Student: Which surface of the target, a TATA-box-binding protein from fabids, does this 85-residue minibinder cover?

The target is: MAEQGLEGSQPVDLKKHPSGIVPTLQNIVSTVNLDCKLDLKAIALQARNAEYNPKRFAAVIMRIREPKTTALIFASGKMVCTGAKSEQQSKLAARKYARIIQKLGFPAQFKDFKIQNIVGSCDVKFPIRLEGLAYSHGAFSSYEPELFPGLIYRMKQPKIVLLIFVSGKIVLTGAKVRGETYEAFENIYPVLTEFRKNQQWPIEINTIFGGSCNSLQSGEKQPSASSARMMLLAFGGSNIRLLFVAINVVRVGISISRAKP

The starting binder is: NSSSSSIEEDVEAMAEYFPVRRRMLMELPDFDSDKFVRHLFRLREIFKRLSPEMKKAFKILVEELLSIELGPEVGKFIKEELLKE

The predicted pose of the binder on its target:
């Protein structure tokens, strides 16, 4: 099973990955219930690789080198494991943290282990016309380059969030199994190729045929914010609008004099 | 004006949020837990400076951001733990 990709070793299995590209798993987030109450101050005093500052964050932050990971450990006995590069490594790391807690004298169990998120990435090796993609796929896309240089694509099936950059670099997040990461990439790949950026603008396509009689400039793109920002603007509470306007004033980069009040 | 100092602090605090959000999203493909934890602490510092109304909006923003990083269940949980009053 080729879970870490095939870079530099063997040809990509085109039956599994028709694009010829296999996203690399970059981060696995998992949880487990240690099913006991924990004295976090005691853990921080006894463990060599633990940090605890409850004024900043109510969790012990613990690290191990192999698999290289970080655990967030809560007094309730809930634990979050981050940083592993595979599901197997995440589970192994979580078990090592549970063993450390047991050795410190707590009756830690290993209950309800669950993979909560998989982050993958890849590079299609060509630039992408994000404005065109966002316009064509507006129902799924949030693209506001002043706030974030990537297009945020919210795929419905599988339910995956993609970050798509002009460079051709792609980030995929939201999967609970790696097959969802792979499927989402295969689904987006034809769209990426359709919006491949060239060195010259395709103005003749826009003006000669499709755009001459129906080029509604007002509807072609949304200079849309990220999903969070778009939600804030769409729901429009006066305090939230004032906050958005005030942020622009503080930054000076987006002049309120150019925005409609 | 007590209201004006609260508004000015909200503006300054939120201006600090967007650079943090940008960095966290840019770092997704090269996840580094030390950087991630430092960003959590920074989000907590921003939160503490916000007015009660802006704190509600900020919780929504942070939950969405953390859900992208950690998944919806963990993102919600960490937001609740991080942004306690």
């Amino acid at each position: 099973m080729a879970e870490q990709g095939l870079e530099g070793s063997q040809p990509v299995d085109l039956k599994k990955h028709p694009s010829g590209i296999v996203p690399t798993l970059q981060n696995i987030v998992s949880t487990v219930n240690l099913d006991c109450k924990l004295d976090l101050k005691a853990i921080a005093l006894q463990a060599r690789n633990a940090e605890y500052n409850p004024k900043r964050f109510a969790a012990v932050i613990m690290r191990i080198r192999e698999p290289k990971t970080t655990a967030l450990i809560f007094a309730s006995g809930k634990m979050v494991c981050t940083g592993a590069k595979s599901e197997q490594q995440s589970k192994l790391a979580a078990r090592k943290y549970a063993r450390i807690i047991q050795k410190l004298g707590f009756p830690a169990q290993f209950k309800d282990f669950k993979i909560q998120n998989i982050v993958g990435s890849c590079d299609v090796k060509f630039p992408i016309r994000l404005e065109g993609l966002a316009y064509s796929h507006g129902a799924f896309s949030s693209y506001e380059p002043e706030l974030f240089p990537g297009l945020i694509y919210r795929m419905k099936q599988p339910k995956i969030v993609l970050l798509i950059f002009v460079s051709g670099k792609i980030v995929l997040t939201g999967a609970k199994v790696r097959g969802e990461t792979y499927e989402a990439f295969e689904n987006i790949y034809p769209v990426l190729t359709e919006f491949r950026k060239n060195q010259q603008w395709p103005i003749e396509i826009n003006t000669i045929f499709g755009g001459s009689c129906n080029s509604l400039q007002s509807g072609e793109k949304q200079p849309s914010a990220s999903s969070a920002r778009m939600m804030l603007l769409a729901f429009g509470g006066s305090n939230i609008r004032l906050l958005f306007v005030a942020i622009n004033v503080v930054r000076v980069g987006i002049s309120i004099s150019r925005a409609k009040p | 004006n007590s209201s004006s100092s609260s508004i000015e602090e909200d503006v300054e605090a939120m201006a600090e949020y967007f650079p943090v959000r940008r960095r966290m999203l840019m770092e997704l493909p090269d996840f580094d837990s030390d950087k991630f934890v430092r960003h959590l602490f920074r989000l907590r510092e921003i939160f503490k400076r916000l007015s009660p109304e802006m704190k509600k909006a900020f919780k929504i923003l942070v939950e969405e951001l953390l859900s992208i990083e950690l998944g919806p269940e963990v993102g919600k949980f960490i937001k609740e733990e991080l942004l306690k009053e």

Tutor: Its helices lie across the concave sheet that normally grips DNA, reaching the loops on either side. All structures and binding effects here are computed from modelled interfaces, and none is measured.

Student: What happens with G71Q+I78D+E81W in the binder?

Tutor: Predicted binding is far weaker, so the start remains the incumbent. Originally, binder G71 grazes target Q116 and N117, while binder I78 rests against target F57 and F74, and binder E81 against that same F74. The mutant has no reliable pose. Burying aspartate among aromatic rings is plausibly costly, but any of these mutations could contribute.

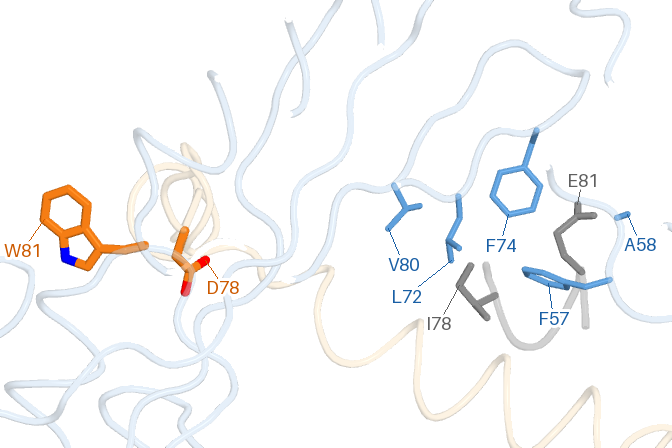
E81W and I78D, overlaid on the starting pose near target F57 and F74, with old side chains gray, new ones orange and target residues blue. These views use one predicted model apiece and draw its polar contacts as dashes; a bond that most other predictions lack is treated as absent in the text.

Student: And I68P+L70F?

Tutor: This is expected to be a weaker binder and is dropped. Binder I68 has a backbone hydrogen bond to target T173, and binder L70 touches target V29. The mutant cannot be placed with confidence. Proline might distort that backbone, or phenylalanine might crowd the sheet.

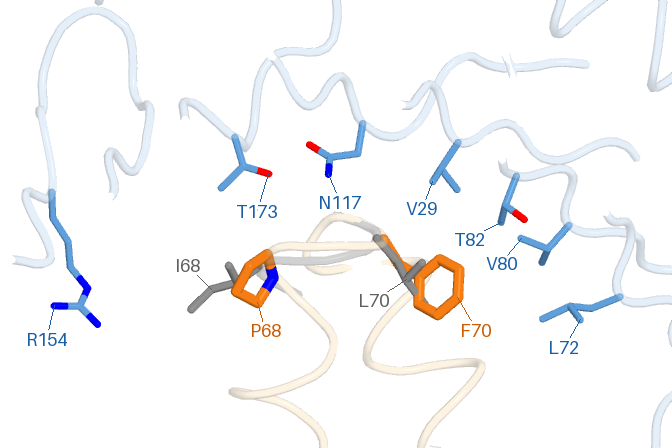
L70F and I68P beside target V29, N117 and T173.

Student: What about E73Q alone?

Tutor: Predicted affinity is lower, and the incumbent stays. Binder E73 forms a salt bridge with target K114 and a hydrogen bond with target Q116. The mutant's pose is uncertain, but glutamine keeps the shape while removing the charge, which suggests the salt bridge matters.

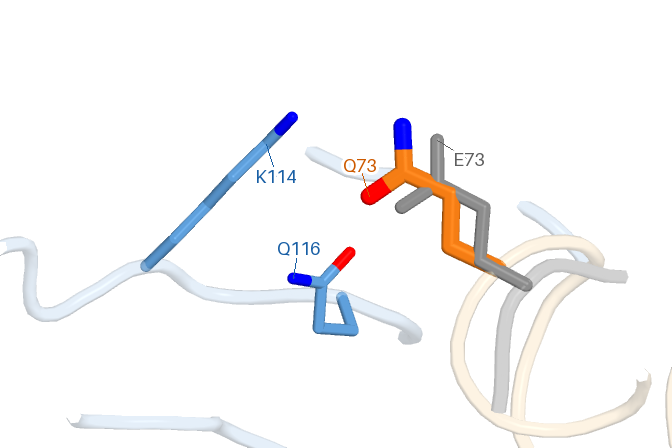
E73Q with target K114 and Q116.

Student: How does M14I+F18R fare?

Tutor: It is predicted to destabilize the complex, so neither mutation is kept. Binder M14 has no consistent partner, whereas binder F18 lies against target L147. Again no dependable pose emerges. Arginine may suit that greasy spot poorly, though its effect isn't isolated.

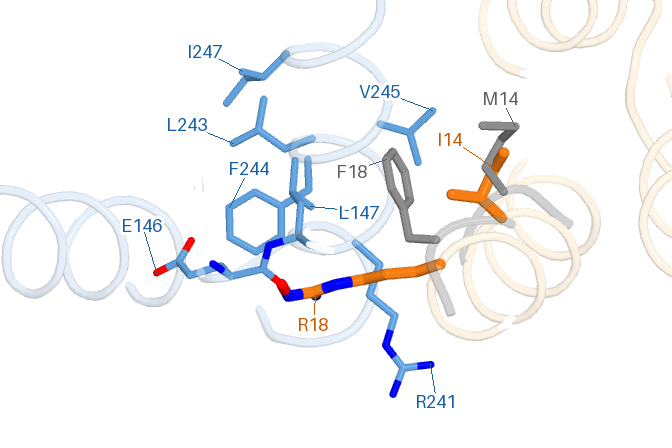
F18R and M14I near target L147, L243, F244 and I247.

Student: What does A57I do?

Tutor: It is predicted to stabilize the complex and becomes the incumbent. Neither alanine nor isoleucine at this position in binder helix 3 touches the target consistently. The pose shifts, but direct contacts don't explain the gain.

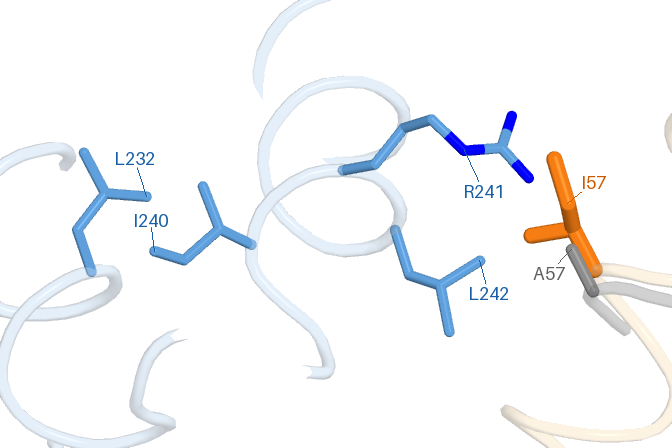
A57I with target L232, I240 and L242.

Student: And adding A15E+P29L?

Tutor: Predicted binding is stronger, and both carry forward. Binder P29, at the end of helix 1, touches target V171. Leucine keeps that contact, reaches target F165 and K169, and makes a backbone hydrogen bond to target Q26, so it may fill this patch better. Binder A15 brushes target V249, while the glutamate has no steady partner yet. The pose also moves, and binder F31 leaves target T82, so credit is hard to assign.

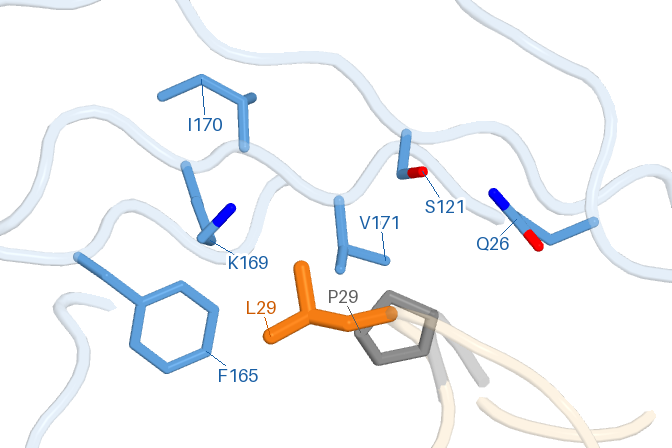
P29L among target Q26, F165, K169 and V171.

Student: What follows from E64L+I78M?

Tutor: Predicted affinity is far lower, and the pair is discarded. Binder E64 loses its salt bridge to target R154, with leucine offering nothing in return. Binder M78 retains isoleucine's contacts with target F57 and F74 and adds L72 and V80. The lost charge pair may outweigh those additions, or methionine itself may fit badly.

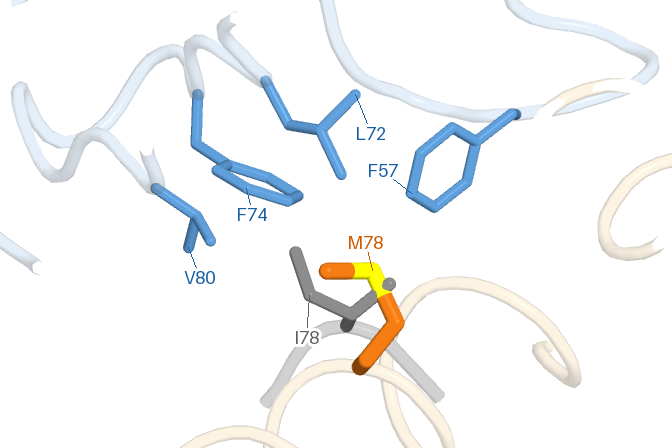
I78M with target F57, L72, F74 and V80.

Student: How about M14L+S33I?

Tutor: Expect a much weaker binder, leaving the incumbent unchanged. Binder L14 newly reaches target I247. Binder S33 gives up its hydrogen bond to target T70, and isoleucine instead presses against target K68, T69, T70 and G83. That polar site may prefer something small, although the two mutations aren't separated.

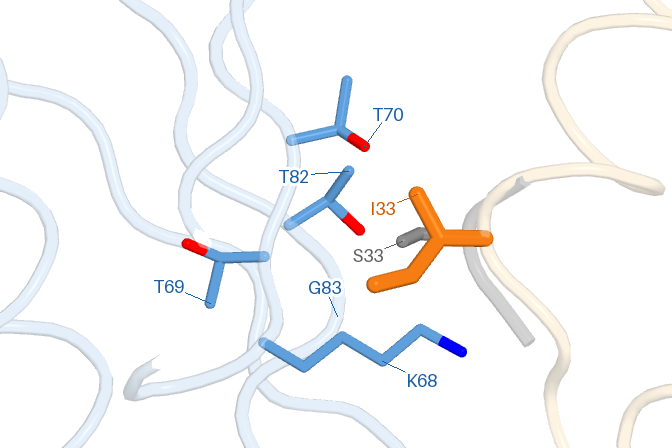
S33I beside target K68, T69, T70 and G83.

Student: What is the result of E12D+F41Y+E69I?

Tutor: Predicted affinity rises, making this mutant the incumbent. Binder Y41 keeps phenylalanine's contacts with target R56 and F57, and its hydroxyl allows a hydrogen bond to target E51, a plausible contributor. Binder position 69 keeps its backbone bond to target N117, and position 12 has no steady contact before or after. Elsewhere, binder F31 regains target T82, while binder S33 still touches target T70 but loses the hydrogen bond.

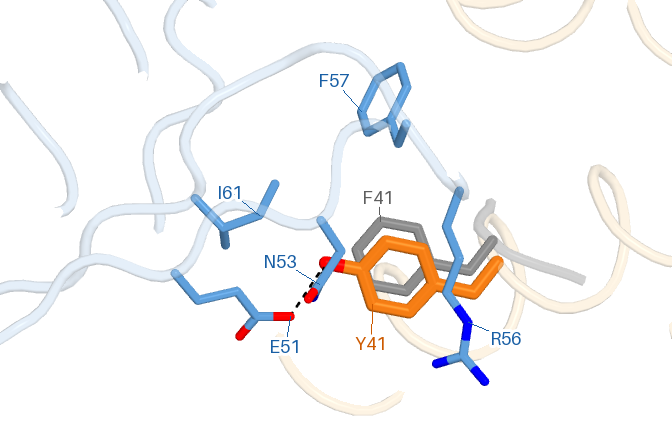
F41Y with target E51, R56 and F57.

Student: And I7P+M26I+I60K?

Tutor: This is expected to be a stronger binder, and it takes over as incumbent. Binder position 7 trades target V250 and I254 for R229. Binder I26 holds target F148 and F165 but loses methionine's contact with P149. Binder position 60 gives up a faint contact with target L242. Meanwhile, binder E15 pairs with target R251, binder R21 meets target I240, and binder R22 hydrogen-bonds to the backbone of target L147. Some other contacts disappear, but helix 1 may be better seated overall.

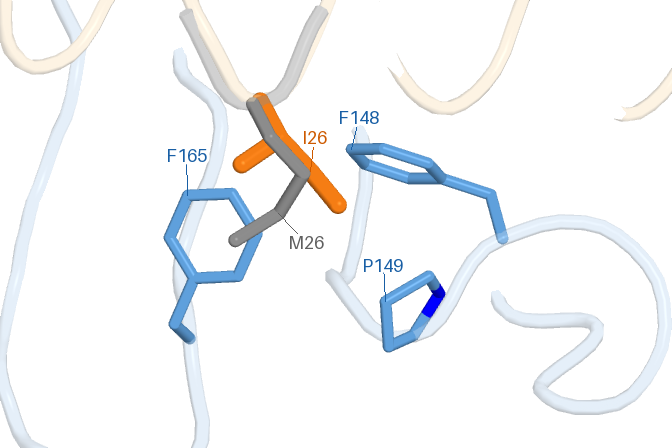
M26I with target F148, P149 and F165.

Student: What does L29M change?

Tutor: Predicted binding is about the same, so leucine stays. Methionine likewise touches target F165, K169 and V171 and keeps the backbone bond to target Q26. The bond to target S121 goes, as does binder I26's contact with target F165. Either hydrophobic side chain apparently serves here.

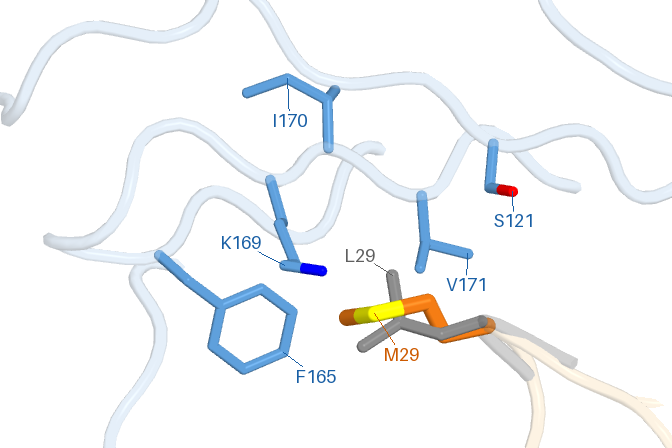
L29M among target S121, F165, K169 and V171.

Student: How does I68R+I69T+G71K compare?

Tutor: It is predicted to destabilize the complex greatly and is set aside. Binder positions 68 and 69 keep their backbone bonds to target T173 and N117, and binder R68 and K71 add hydrogen bonds to the backbone of target A234 and G174, respectively. However, binder R68 sits close to target R154, and binder K71, replacing a tiny glycine, touches target K176. Charge repulsion is a plausible cause. Binder R21, L25 and I26 also lose contacts.

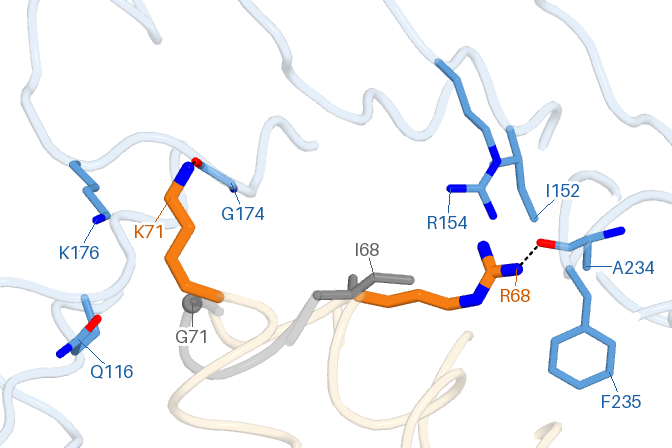
I68R and G71K near target R154, G174, K176 and A234.

Student: What about L61F+L70A+E73S?

Tutor: Predicted binding is much weaker, and the incumbent stands. Binder F61 keeps leucine's contacts with target I240 and L243 but swaps S238 for N239. Binder A70 still touches target V29, with less hydrophobic surface to offer. Binder S73 only skims target Q116, and the salt bridge to target K114 is gone. That echoes E73Q, though the other mutations may add to the loss.

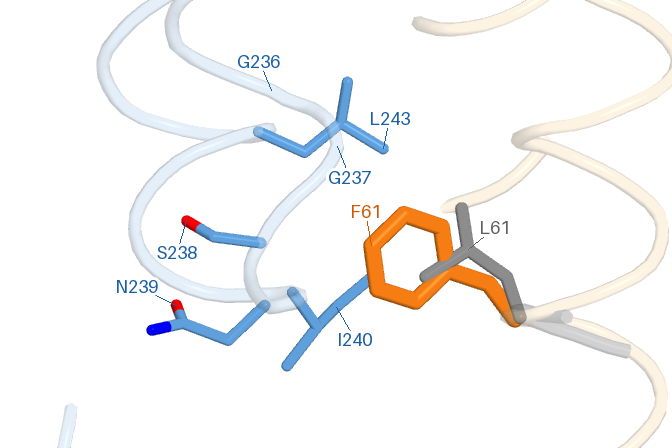
L61F beside target S238, N239, I240 and L243.

Student: And F77A?

Tutor: Predicted affinity falls, so phenylalanine is retained. Binder F77 lies against target F74, K78 and V80, and alanine loses them all. The ring probably helps by burying this patch of the sheet.

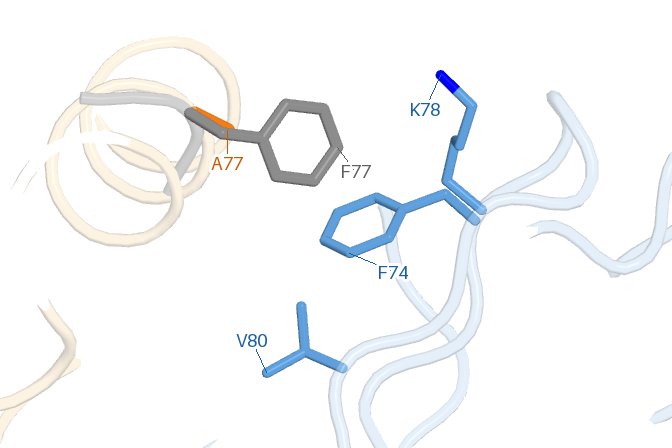
F77A with target F74, K78 and V80.

Student: Which design comes out best?

Tutor: The one carrying I7P+E12D+A15E+M26I+P29L+F41Y+A57I+I60K+E69I. Its predicted binding is far stronger than the start's, and its modelled interface is confident.

Its sequence is: NSSSSSPEEDVDAMEEYFPVRRRMLIELLDFDSDKFVRHLYRLREIFKRLSPEMKKIFKKLVEELLSIILGPEVGKFIKEELLKE

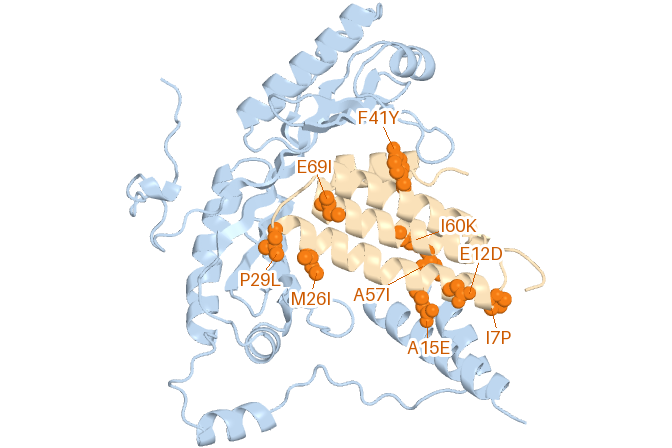
The final complex, with the target pale blue, the binder pale orange and side chains that differ from the start as orange spheres.

Student: What does this target want from a binder?

Tutor: The predictions favor a broad hydrophobic face with well-placed polar partners. Single mutations support an acid at binder 73 for target K114, a large ring at binder 77, and isoleucine over alanine at binder 57. Leucine and methionine do similarly at binder 29.

Less directly, they favor binder F18 against target L147, I240, L243, F244 and I247, binder L25 and I26 on target F148, and binder I78 against target F57 and F74. Binder Y41 supplies a hydroxyl for target E51, and binder D12 and E15 both end up paired with target R251.

Judging from combined mutations, avoid positive charges near target R154 and K176, charges at binder 18 or 78, bulk at binder 33, proline at binder 68, and removing the acid at binder 64. Extra contacts alone don't ensure stronger predicted binding.